The target is a toprim domain-containing protein from the Terrabacteria group.

Target sequence: SDKKVRRYSMPAQGFAVLGKLDEASRAFVVGGLADGSSVHQSTGECVIVVVGENNIPKIIAQLQAYHPAVEFISAPDNDEAGLHAAKGSGTRWVVPMQNGDDWNDVFCKFGPEQVHVQLNAIKGFVFNH

Starting nanobody, numbered sequentially along the chain: QVQLVESGGGLVQPGGSLRLSCAASGSIGRVIARGWYRQAPGKQRELVAHIKSSGSTNYADSVKGRFTISRDNAKNTVYLQMNSLKPEDTAVYYCNELRNLNPDPDDDIQFHFFSWGQGTQVTVSS

Structure prediction before any mutation:
């Protein structure tokens, strides 16, 4: 497949899509492929995987322009970098319950049902219309 | 891999018109969407218009009715027709493109990327 092209091309401007973004009403945005796989497997929802959590706000802003009907929800690691990225994205957000966890940690420790449960704790409402 | 080259900028009086062009070179991936952004001095870059591969278009509220995005797929070119130009339209205009790297749309993981041009200056001044 295209794994070699991903390594070549775009550490900052590239992203992976799990699921069908054109058919989605919302998508979770994560910083690692393992996290994306854990979220996608647990929920069946569309997931955007960016390279590095510090790029989540930039990629969301660009995606919102092309997919204005899709709600993007920042779902980074529960750590300082992840919370910074979530706050900078201007979207609703959710992080794993435990400090220091990423979504793959939740999946591996507790299984997919717990990933789904923790994702329901979406926080923040950044659009006031 | 993909280069976007904008042209058609310049100095124009209020009420005037300009047509911007953006030619894409490179064959990697397939185009999902093409668009125009702009950035005035001291301001953040903002969307002006985009066109999806389906032909569906979207415009910023500030340019609706005055600007028209169009494309020529045979030339890998996207255009922005700008009519009734105002001083607040003064900015550097950037071409942007979203592509999918995967040849097979049924792959479980689809790799996307954005590309940007270097920009073309539009100045609306009396």
């Amino acid at each position: 497949s295209d794994k070699k092209v991903r390594r070549y091309s775009m550490p900052a401007q590239g992203f992976a899509v799990l699921g069908k973004l054109d058919e989605a009403s919302r998508a979770f945005v994560v910083g690692g492929l393992a996290d994306g796989s854990s979220v996608h497997q647990s929920t069946g929802e569309c997931v955007i995987v960016v390279v590095g959590e510090n790029n989540i706000p930039k990629i969301i802003a660009q995606l919102q322009a092309y997919h204005p009907a899709v709600e993007f929800i920042s779902a980074p690691d529960n750590d300082e970098a992840g919370l910074h990225a979530a706050k900078g994205s201007g979207t609703r957000w959710v992080v794993p319950m435990q400090n220091g966890d990423d979504w793959n940690d939740v999946f591996c420790k507790f299984g997919p049902e717990q990933v789904h449960v923790q994702l329901n704790a979406i926080k923040g409402f950044v659009f006031n219309h | 891999q993909v280069q976007l080259v904008e042209s058609g900028g310049g100095l124009v009086q209020p009420g005037g018109s300009l047509r911007l062009s953006c030619a894409a070179s490179g064959s990697i991936g397939r185009v999902i969407a093409r668009g125009w952004y702009r950035q005035a001095p001291g301001k953040q870059r903002e969307l002006v218009a985009h066109i999806k591969s389906s032909g569906s278009t979207n415009y910023a509220d500030s340019v609706k009715g005055r600007f028209t995005i169009s494309r020529d797929n045979a030339k890998n070119t996207v255009y922005l027709q700008m009519n009734s130009l105002k001083p607040e339209d003064t900015a550097v205009y950037y071409c942007n493109e979203l592509r999918n790297l995967n040849p097979d749309p049924d792959d479980d993981i689809q790799f996307h990327f954005f590309s940007w041009g270097q920009g073309t200056q539009v100045t609306v001044s009396s």

All structures and binding effects here, however believable, are computed rather than measured.

The first step introduces N58V, N96R and Q110F into the nanobody, and the result scores far below the starting design. Originally, binder N96 hydrogen-bonds to target Y66, binder Q110 pairs its backbone with target V17, and binder N58 only grazes the surface. The mutant has no reliable modelled pose, so the damage cannot be assigned to one mutation. The starting design remains the current lead.

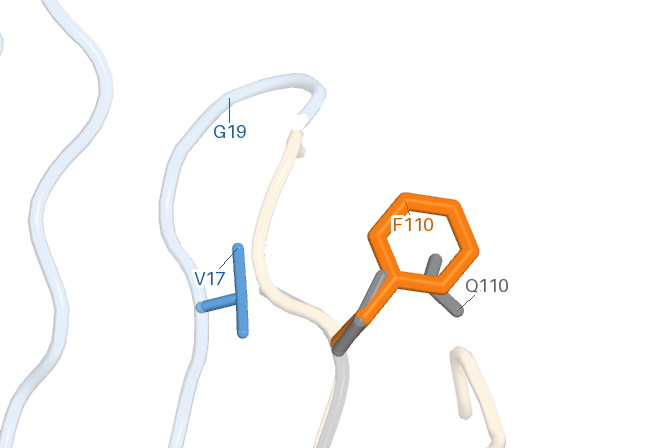
Binder Q110F beside target V17 and G19, with the old side chain gray, the new one orange and target residues blue. In every panel, a dashed line is a polar contact in that particular model; the text goes by what most predictions agree on, which may be fewer bonds.

The next step, D108P with F114D, is predicted to bind much more weakly and is dropped. Binder position 108 stays peripheral, but F114 in CDR3 had nestled against target F15, Q62, L63 and Y66. Aspartate offers only a hydrogen bond to Y66, and binder W116 loses its bond to target Q62. A small charged group is probably a poor substitute for a ring in this largely hydrophobic site.

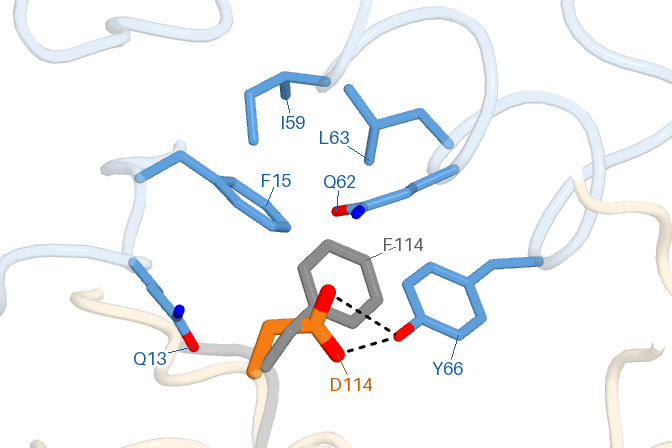
Binder F114D among target F15, Q62, L63 and Y66.

Combining L98V, L101F and N102S in CDR3 is predicted to destabilize the complex greatly. The pose moves: binder residue 98 trades target F15 for Y66, residue 101 trades target M10 for P11, and residue 102 still has no stable partner. New contacts with target V5, Y8 and L18 apparently fail to compensate for lost ones at L63, Y66 and Q62. The lead is unchanged.

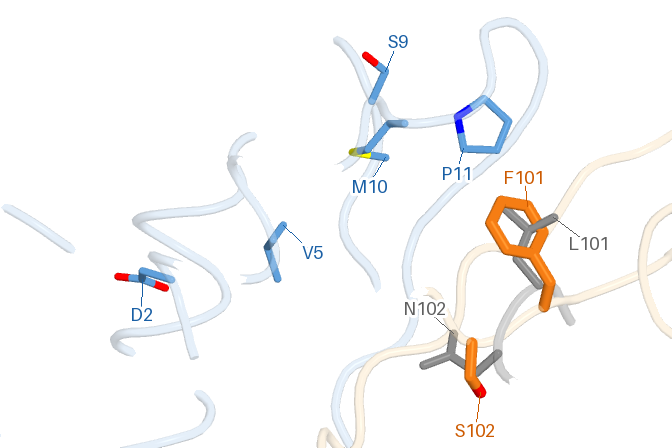
Binder L101F and N102S near target M10 and P11.

With R34I and D108L, the design scores far below the lead and is discarded. Binder R34 in CDR1 only brushes target Y66, while D108 skims target V17 to G19. No dependable pose emerges after these charged residues become hydrophobic, and their faint original contacts do not explain why.

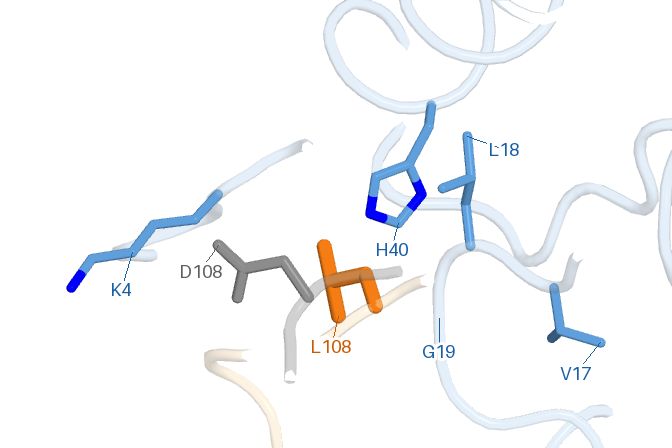
Binder D108L near target V17, L18 and G19.

G35R, N102D and F111Y together are predicted to bind far more weakly, so none is kept. Binder G35 lies close to target Y66, N102 has no lasting contact, and F111 rests on target A16. Arginine might crowd the space beside Y66, but the mutant's placement is too uncertain to tell.

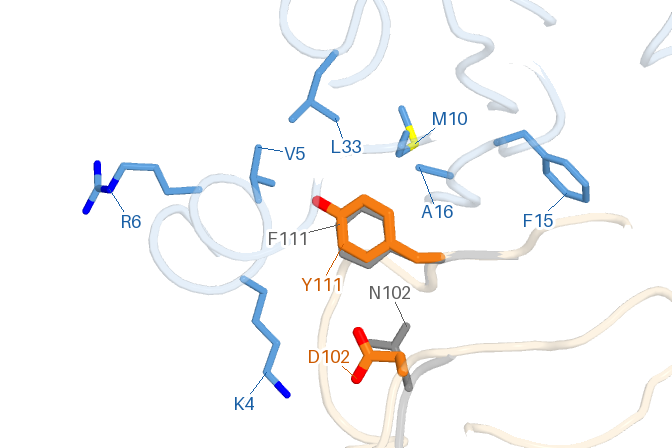
Binder F111Y and N102D, with target M10, F15 and A16.

A step pairing N96R with F111Y scores below the lead, which stands. Binder Y111 reaches beyond target A16 to Y8 and M10, while R96 contacts target Q62 in place of Y66. Binder L47 and H50 lose their hold on target A65, and F114 leaves target L63. The long arginine may unsettle the fit along this helix, although its effect is not isolated.

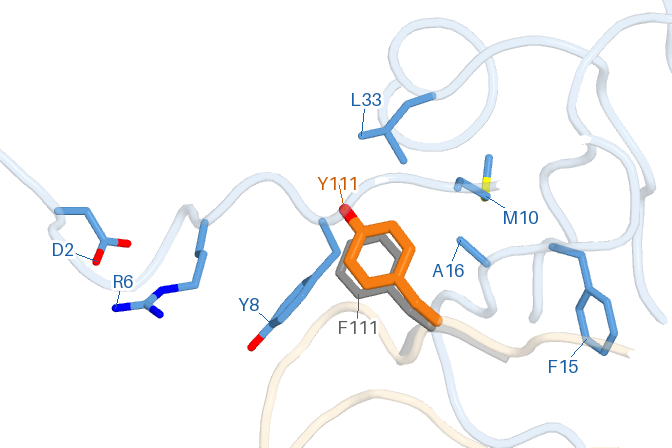
Binder F111Y with target Y8, M10 and A16.

I109V plus F114Y is predicted to destabilize the complex severely and is set aside. Binder V109 gains a contact with target L18. Y114 keeps target F15, Q62 and Y66 but loses L63, while binder N96 stops packing against Y66 and W116 loses its bond to Q62. The site may have little tolerance for even an added hydroxyl.

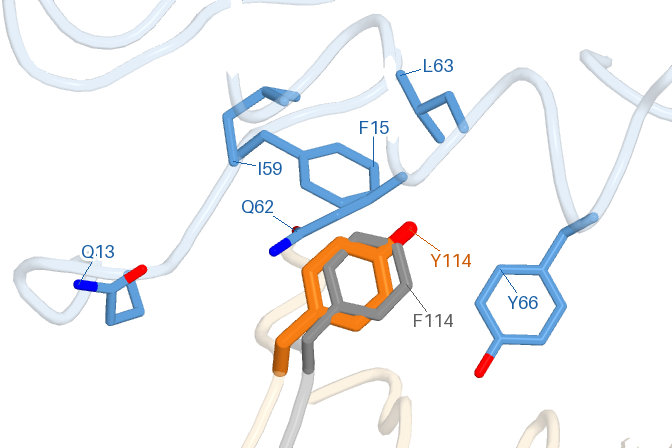
Binder F114Y among target F15, Q62, L63 and Y66.

The pair L98Y and F113L is predicted to bind more tightly and becomes the current lead. Where binder L98 touched only target F15, tyrosine spans F15 and Y66 and hydrogen-bonds to target H67. Binder position 113 remains in light contact, and the pose adjusts at the cost of binder H50's bond to the target A65 backbone. A ring with a polar tip plausibly suits these aromatic neighbours, though the mutations are not tested separately.

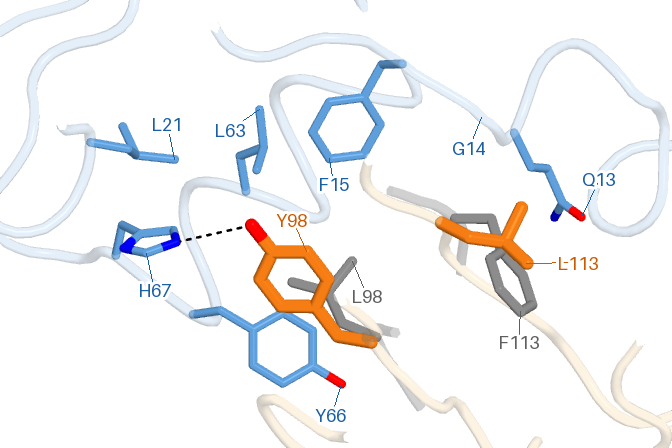
Binder L98Y and F113L, with target Q13, F15, Y66 and H67.

Adding G35N, N58A and L113M gives a design that scores below this new lead and is not retained. Binder N35 hydrogen-bonds to and presses against target Y66, M113 reaches target A12, and position 58 stays out of contact. Binder N96, however, no longer packs against Y66, suggesting that the two asparagines compete for space.

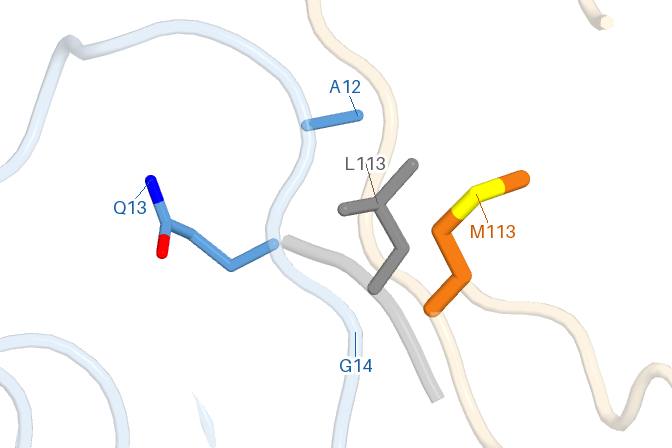
Binder L113M beside target A12, Q13 and G14.

Q110I with F114I is predicted to bind much more weakly, leaving the lead in place. Binder residue 110 keeps its backbone bond to target V17. In the lead, F114 contacts target F15, I59, Q62, L63 and Y66 and makes a backbone bond with Q13; isoleucine retains only F15 and Q62. The pose shifts and binder W116 again loses its hydrogen bond, so hydrophobicity alone seems insufficient at 114.

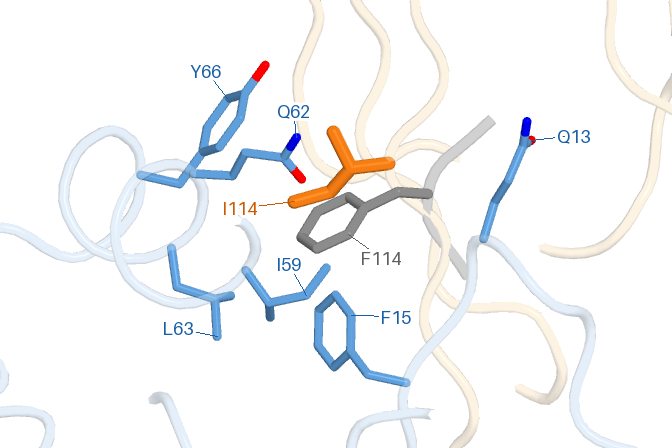
Binder F114I with target F15, I59, Q62, L63 and Y66.

The step to Y98M and I109N scores far below the lead and is abandoned. Methionine lacks the ring and hydroxyl with which binder Y98 engages target F15, Y66 and H67, whereas binder I109 had only skirted target A16 and V17. Losing the tyrosine is a plausible cause, but there is no trustworthy pose to confirm it.

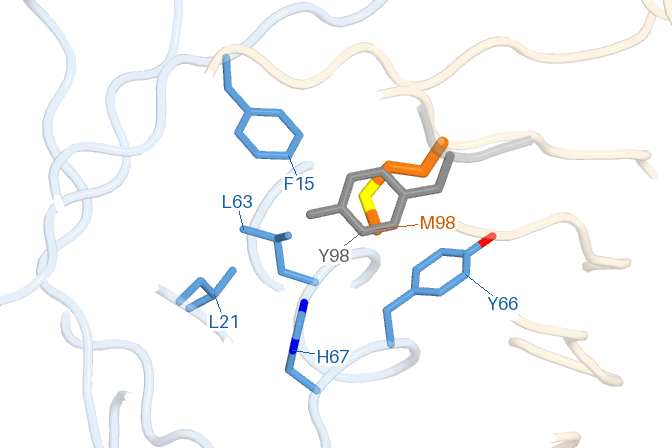
Binder Y98M near target F15, Y66 and H67.

Together, A33L, Y98W and F114L are predicted to destabilize the complex markedly, and the lead holds. Binder residue 33 still meets target Y66, and W98 adds target L63 but gives up the hydrogen bond to H67. In the shifted pose, binder L114 keeps only target F15 and Q62, and W116 loses its bond to Q62. Extra bulk at 98 apparently cannot make up for these losses.

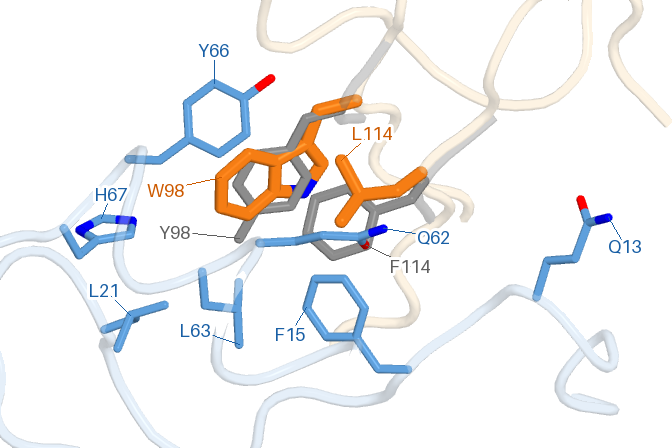
Binder F114L and Y98W among target F15, L63, Y66 and H67.

R34H, F111Y and H112F are jointly predicted to stabilize the complex, and all are carried forward. Binder H34 remains marginal, Y111 adds target M10 to its A16 contact, and F112 preserves histidine's backbone bond to target F15 and its packing against F15 and V17. Elsewhere, the binder G35 backbone bonds to target Y66, H50 regains its bond to target A65, and Y98 settles against target H67. Phenylalanine may better match the nonpolar strand surface, but the credit belongs to the set.

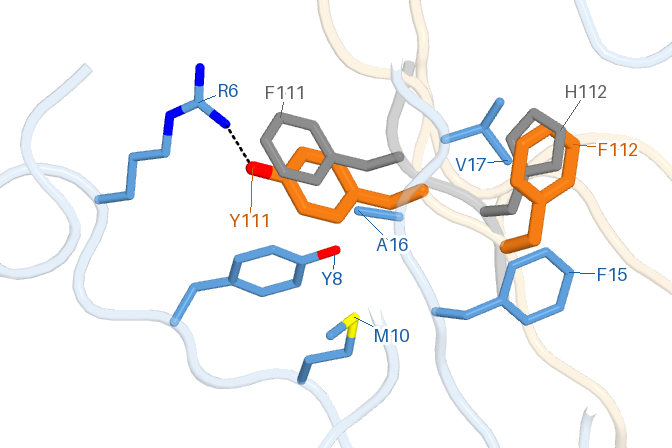
Binder H112F and F111Y along target M10, F15, A16 and V17.

From this lead, G35N, Y111K and F112I are predicted to weaken binding greatly and are rejected. They remove the binder rings covering target M10, F15, A16 and V17 and add a side chain beside target Y66. Any of these changes could contribute, since the mutant cannot be placed with confidence.

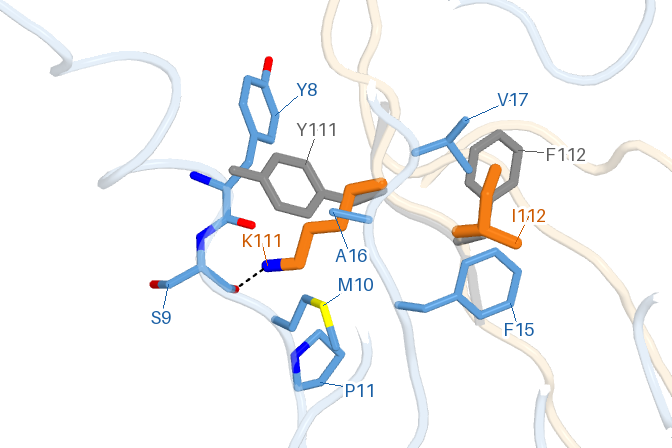
Binder Y111K and F112I near target M10, F15, A16 and V17.

Q110R with F112Y scores about level with the lead, which is retained. Binder R110 and Y112 keep their backbone bonds to target V17 and F15, respectively, and the ring still covers both residues. Backbone pairing probably explains the tolerance at 110, while tyrosine preserves the flat aromatic face at 112.

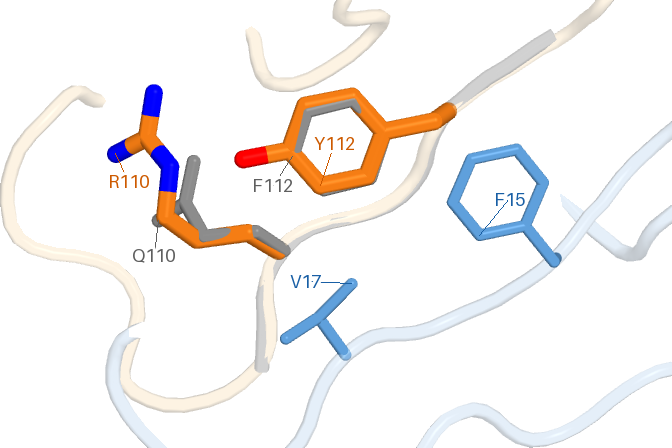
Binder F112Y and Q110R beside target F15 and V17.

A step combining Y98L, D108E and Y111F is predicted to bind more weakly and is not adopted. Binder L98 keeps target F15 but loses Y66 and H67, and F114 loses target I59. Binder E108 remains peripheral, while F111 retains target M10 and A16 and adds V5. The losses at 98 seem the likeliest explanation.

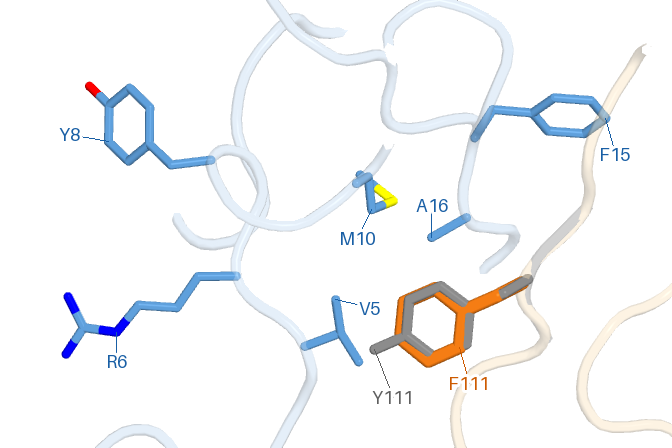
Binder Y111F with target V5, M10 and A16.

The best design overall carries R34H, L98Y, F111Y, H112F and F113L. It scores far above the start and has a confidently predicted interface.

Final sequence: QVQLVESGGGLVQPGGSLRLSCAASGSIGRVIAHGWYRQAPGKQRELVAHIKSSGSTNYADSVKGRFTISRDNAKNTVYLQMNSLKPEDTAVYYCNEYRNLNPDPDDDIQYFLFSWGQGTQVTVSS

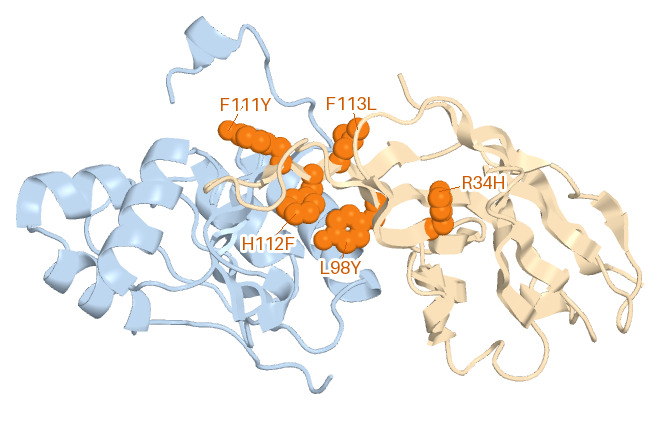
The whole final complex, with the target pale blue, the binder pale orange and side chains that differ from the start as orange spheres.

For this target, the predictions favor a CDR3 that pairs backbone to backbone with target Q13, F15 and V17 while laying aromatic rings across the strand and nearby helix. They favor phenylalanine at binder 114, against target F15, I59, Q62, L63 and Y66, and tyrosine at binder 98, bridging target F15, Y66 and H67. Phenylalanine or tyrosine suits binder 112, an aromatic ring suits 111, and either glutamine or arginine fits at 110. Around the target's Q62, A65 and Y66, the preferred arrangement keeps binder G35 small and preserves the hydrogen bonds of H50, N96 and W116.

The predictions disfavor replacing binder F114 or Y98, adding a side chain at 35, or placing arginine at 96, though each was tested only alongside other mutations. New peripheral contacts appear to be a poor trade for a close fit around target F15, L63 and Y66.